The target is a thioesterase from Pseudomonas, a type of enzyme that hydrolyses thioester bonds. The binder, a nanobody, sits on a site made of helix, strand and loop. Every structure and outcome here is a computed prediction, and none has been checked by experiment.

Target sequence: MNIPLPNGRPYEKALVKSEWIDLYGHMNMAYYVMLLDDLGHRILEQFGLGKGYTLELNCGLFTVEANLKYLREVCAGDPLRVELTPLSFDEKRLVTQVELYHDEQNYLSATMRQTAVHVNLDTRKVCPFGDEGRQRLQRMMDAYTSKDFDLSSRVSSD

Starting nanobody: EVQLVESGGGLVQPGRSLTLSCAASGFIIDGAIGGWYRQAPGKQRELVAAILDDTTYYADSVKGRFTISRDNAKNSIYLQMNSLRPEDTALYYCAIKRVSRIPHPGADNPTYWGQGTQVTVSS

Numbering is sequential along each chain, not an antibody scheme. Initially, CDR1 and CDR2 gather around target Leu55, with CDR2 also meeting Lys51 and Glu56 on that helix. CDR3 reaches target Phe62 and the stretch from Val119 to Val126. Each mutant is made from and compared with the baseline, the best design so far.

## Mutant 1

D53Q/D108Y is predicted to diminish binding and is discarded. In CDR2, Asp53 forms a salt bridge with target Lys51, while Asp108 in CDR3 only grazes target Arg124. Neutral glutamine cannot keep the charge pair, a plausible cost, but the mutant's pose is too uncertain to confirm it.

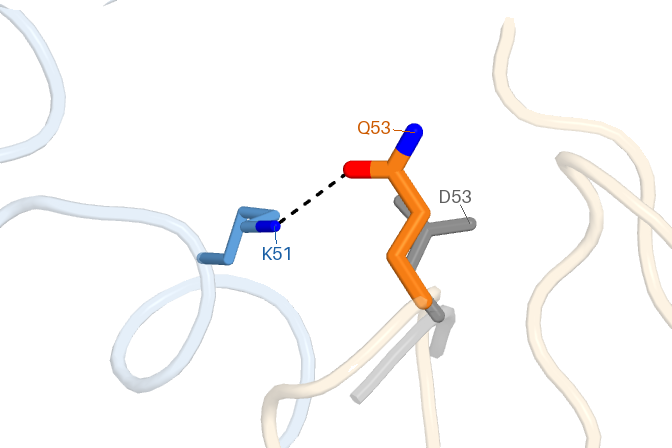
D53Q beside target Lys51, with the old side chain gray, the new one orange and the target blue. These views use one predicted model apiece and draw its polar contacts as dashes; the text follows the consensus of the predictions, so the two can differ.

## Mutant 2

With T55W/K97L/S100W, predicted affinity falls, so the baseline stays. Binder Thr55 rests against target Lys51 and Leu55, binder Lys97 bonds to target Asn58 and Asp122, and binder Ser100 hydrogen-bonds to target Arg124. Bulky or nonpolar replacements may disrupt these contacts, though no reliable pose emerges.

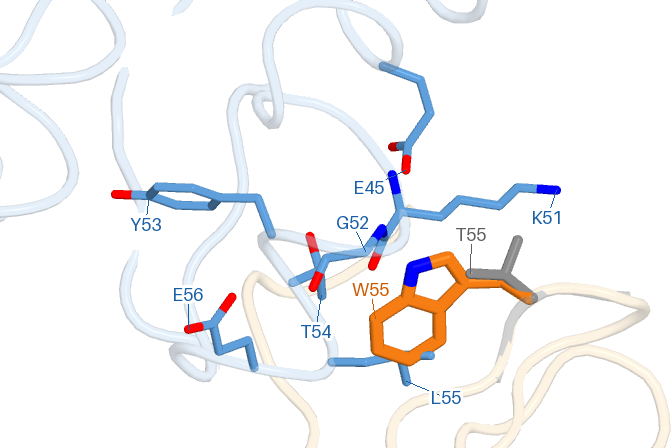
T55W laid onto the earlier pose, near target Lys51, Gly52 and Leu55.

## Mutant 3

L52Y/R101Y/G106D is expected to be a weaker binder and is dropped. Binder Leu52 lies against target Lys51 and Leu55, and binder Arg101 against target Phe62; Gly106 has no steady partner. The rigid tyrosine rings may fit poorly, but their placement is uncertain.

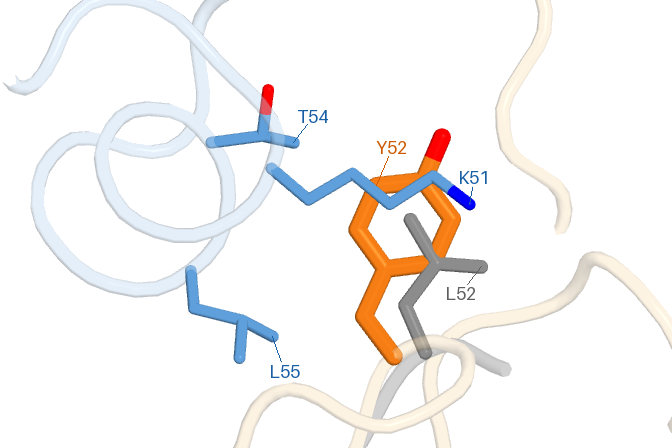
L52Y with target Lys51, Thr54 and Leu55.

## Mutant 4

A50R/P103T is predicted to boost binding and becomes the baseline. In CDR2, Ala50 simply touches target Leu55; the longer arginine adds hydrogen bonds to that residue's backbone and to target Asn58. This may outweigh the losses in CDR3, where Thr103 gives up proline's packing against target Val119 and Val126, and Lys97 and Ser100 lose their original polar contacts.

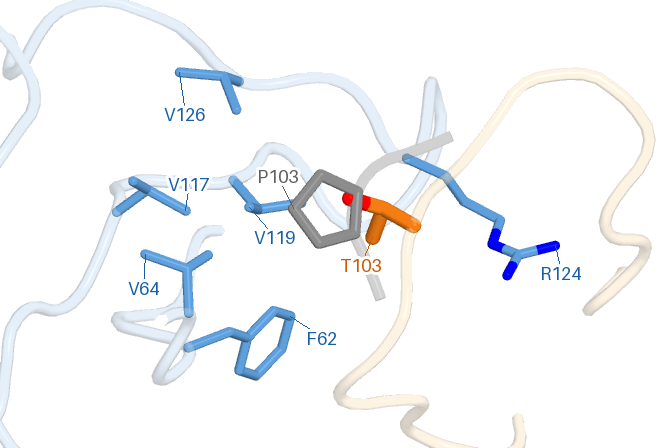
P103T among target Phe62, Val119 and Val126.

## Mutant 5

Predicted affinity rises with I102T/T103Y/P110G, and all three CDR3 swaps are kept. Where Thr103 only brushes target Phe62, Tyr103 settles against target Val64, Val117, Val119 and Val126. It also pairs backbones with target Thr63 and hydrogen-bonds to the backbone of target Arg124. A large ring covering this hydrophobic patch is the likeliest cause, since Thr102 and Gly110 make only glancing contacts.

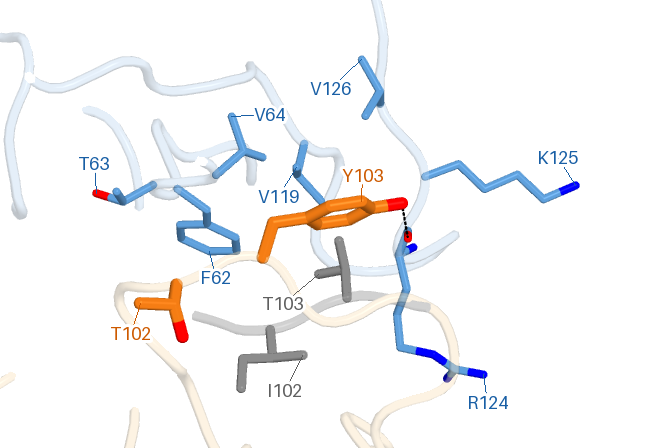
T103Y and I102T near target Thr63, Val64, Val119 and Val126, with the old binder laid onto the new pose.

## Mutant 6

With I51L/S100L/T102K, the modelled interaction gets much weaker, and the swaps are rejected. Binder positions 51 and 100 remain marginal. Lys102 gains a salt bridge to target Asp37, but its neighbours Arg101 and Tyr103 lose their backbone hydrogen bonds to target Thr63. The new charge pair apparently cannot make up for the disturbed backbone pairing.

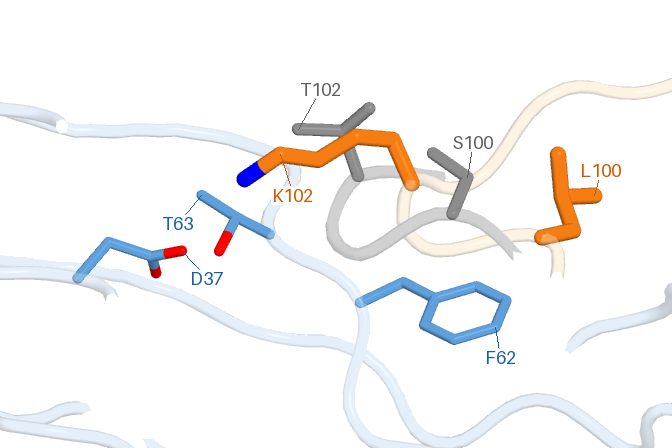
T102K and S100L with target Asp37, Phe62 and Thr63.

## Mutant 7

D30S/K97R/G106D is expected to be a stronger binder and is carried forward. Like the lysine before it, Arg97 in CDR3 lies against target Leu121, but it trades a hydrogen bond to that backbone for one to target Asn58 and a salt bridge with Asp122. Its broad guanidinium group may suit bridging the two. Binder Ser30 and Asp106 lack steady contacts, though indirect effects are possible.

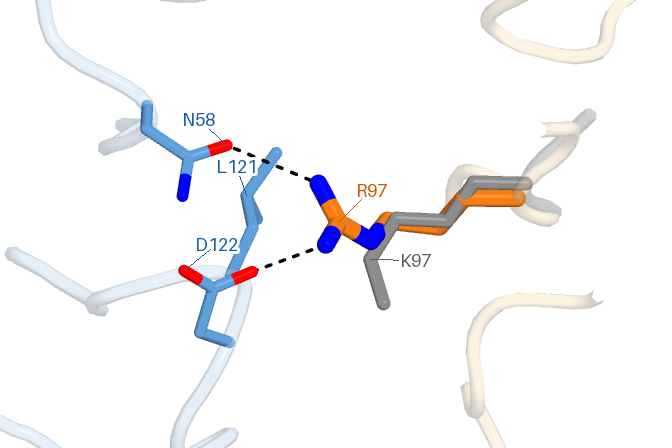
K97R with target Asn58, Leu121 and Asp122.

## Mutant 8

R50A/R97K/T102I leaves predicted affinity about the same, so the baseline stands. Ala50 loses the hydrogen bond to target Leu55, Lys97 still reaches target Asn58 and Asp122, and Ile102 stays peripheral. A new salt bridge from binder Asp54 to target Lys51 may offset the loss.

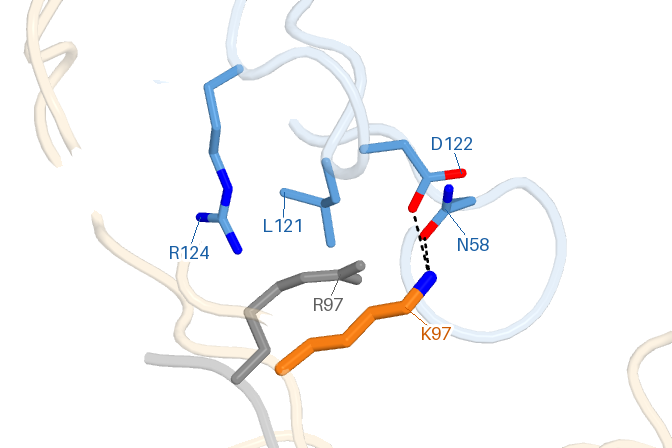
R97K with target Asn58, Leu121, Asp122 and Arg124.

## Mutant 9

Predicted affinity decreases with R50A/Y57N/A107G, which is not kept. Ala50 now hardly reaches target Leu55, and Gly107 in CDR3 loses a backbone hydrogen bond to target Arg124. In CDR2, Asn57 retains tyrosine's partners, target Leu55 and Glu56, and adds a hydrogen bond. Even so, two smaller side chains probably cover the helix less well.

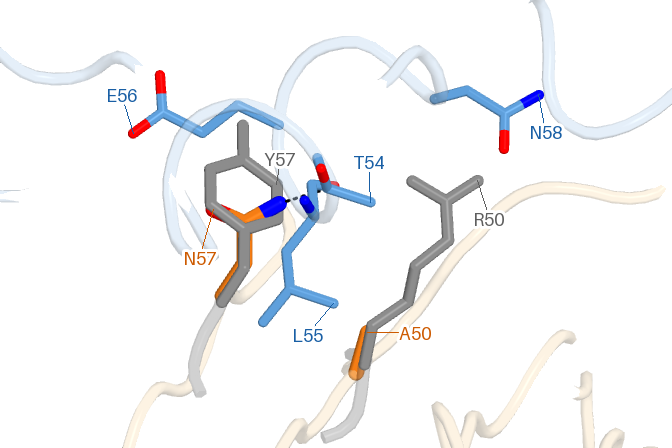
Y57N and R50A near target Leu55, Glu56 and Asn58.

## Mutant 10

I33R/R50A/A107G is predicted to diminish binding sharply and is discarded. The mutant cannot be placed reliably. It shares two swaps with mutant 9, so suspicion falls on I33R in CDR1, which puts a charge where isoleucine makes hydrophobic contact with target Leu55.

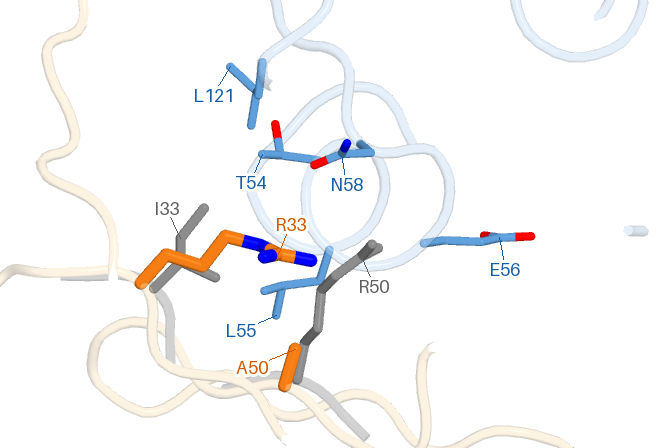
R50A and I33R near target Leu55, Asn58 and Leu121.

## Mutant 11

With R97K/A107G/G110R, the modelled interaction is essentially unchanged, and the baseline remains. Lys97 lets go of target Asn58 and Asp122 and bonds to the backbone of target Leu121, while binder Arg50 takes over the Asn58 hydrogen bond, perhaps compensating. Here Gly107 keeps its bond to target Arg124, and Arg110 finds no steady partner.

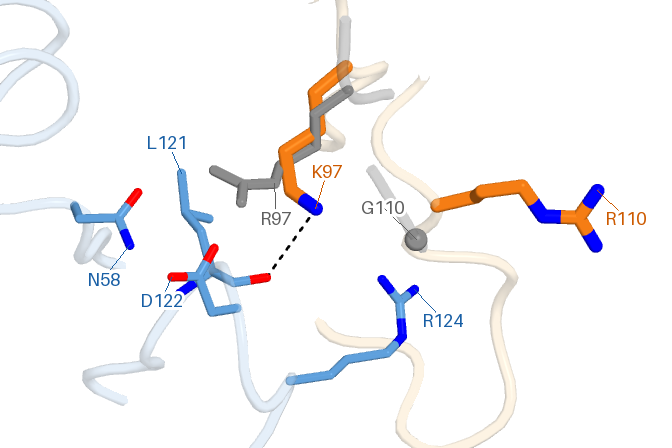
R97K and G110R with target Asn58, Leu121, Asp122 and Arg124.

## Mutant 12

R50A/Y57K/T102I is expected to be a much weaker binder and is dropped. Lys57 still contacts target Leu55 and Glu56, even bonding to the latter's backbone, while Ala50 only skims Leu55. Because mutant 8 tolerates R50A and T102I, losing the aromatic ring at 57 is the probable cause, perhaps compounded by the small residue at 50.

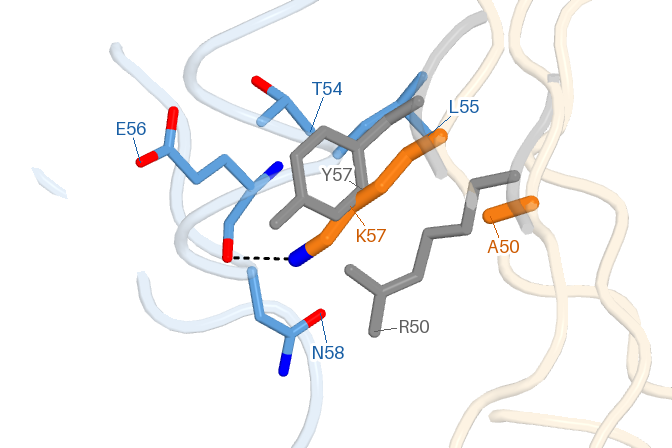
Y57K and R50A near target Leu55, Glu56 and Asn58.

## Mutant 13

Predicted affinity holds roughly steady with R50L/I51V/R97I, which is not adopted. Leu50 and Ile97 lose the arginines' polar bonds but still pack against target Leu55 and Leu121, respectively; binder Val51 makes no steady contact. Packing may supply much of what these positions offer, although new contacts, including binder Val99 with target Leu121, could also compensate.

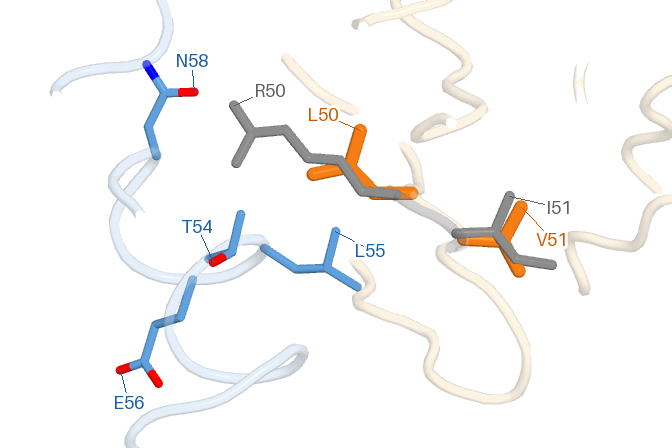
R50L and I51V near target Leu55 and Asn58.

## Mutant 14

With I28T/V99I/H104F, predicted affinity increases, giving a new baseline. None of these CDR1 and CDR3 positions steadily touches the target before or after. Binder Asn109 gains packing and a hydrogen bond with target Asp122, while binder Arg101 and Tyr103 each lose a hydrogen bond. The contacts do not clearly explain the gain, which may reflect loop shape.

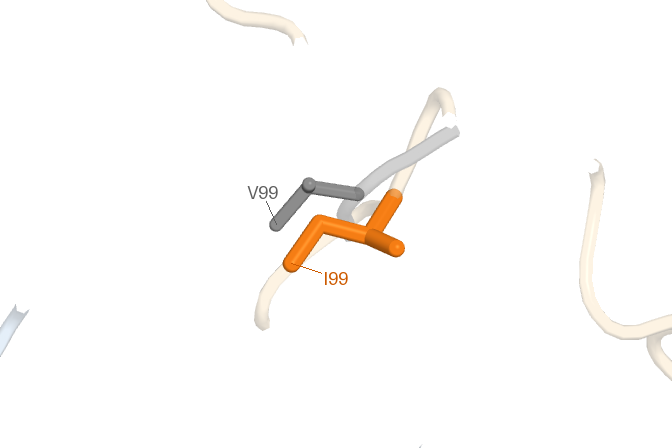
V99I, with no target residue close enough to draw.

## Mutant 15

L52Y/R101V/Y103V makes the modelled interaction far weaker and is rejected. In the baseline, binder Arg101 forms a salt bridge with target Asp37 and leans on target His41, while Tyr103 covers the valine patch. Short valines probably cannot fill either role. However, the new pose is unreliable, and L52Y, also present in mutant 3, may share the blame.

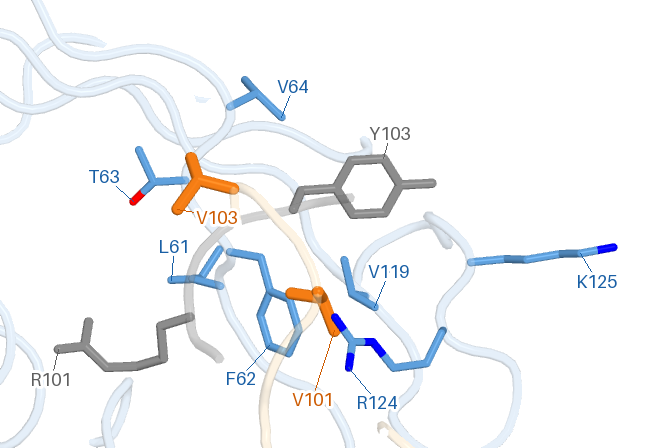
Y103V and R101V laid onto the earlier pose, near target Phe62, Thr63, Val64 and Val119.

## What this target wants

The best design is mutant 14, which accumulates the swaps of mutants 4, 5, 7 and 14 and is expected to be a much stronger binder than the start.

Final nanobody: EVQLVESGGGLVQPGRSLTLSCAASGFTISGAIGGWYRQAPGKQRELVARILDDTTYYADSVKGRFTISRDNAKNSIYLQMNSLRPEDTALYYCAIRRISRTYFPDADNGTYWGQGTQVTVSS

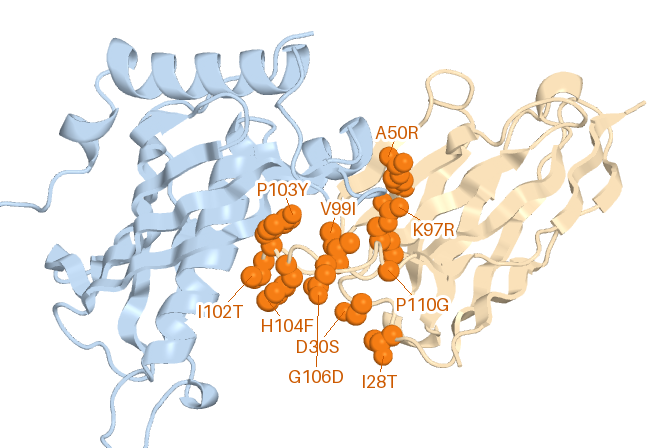
The final complex, with the target pale blue, the binder pale orange and side chains that differ from the start as orange spheres.

At the target's helix, the predictions favor hydrophobic cover for Leu55, supplied by binder Ile33, Leu52, Thr55 and an aromatic Tyr57, with acidic Asp53 facing target Lys51. At the strands, they favor a large ring, Tyr103, over target Phe62 and the valines, with Arg101 reaching target Asp37 and both residues pairing backbones with target Thr63.

Binder positions 50 and 97 are more permissive. Arginine offers both packing and polar bonds, but hydrophobic replacements can fare about as well. Binder Asn109 adds a polar hold on the target loop at Asp122.

The predictions disfavor combinations that put a charge at binder position 33, add tyrosine at 52, neutralize 53, place tryptophan at 55, remove the rings at 57 or 103, or gain a salt bridge at the expense of backbone pairing. Since every mutant combines swaps, these single-position preferences remain inferences.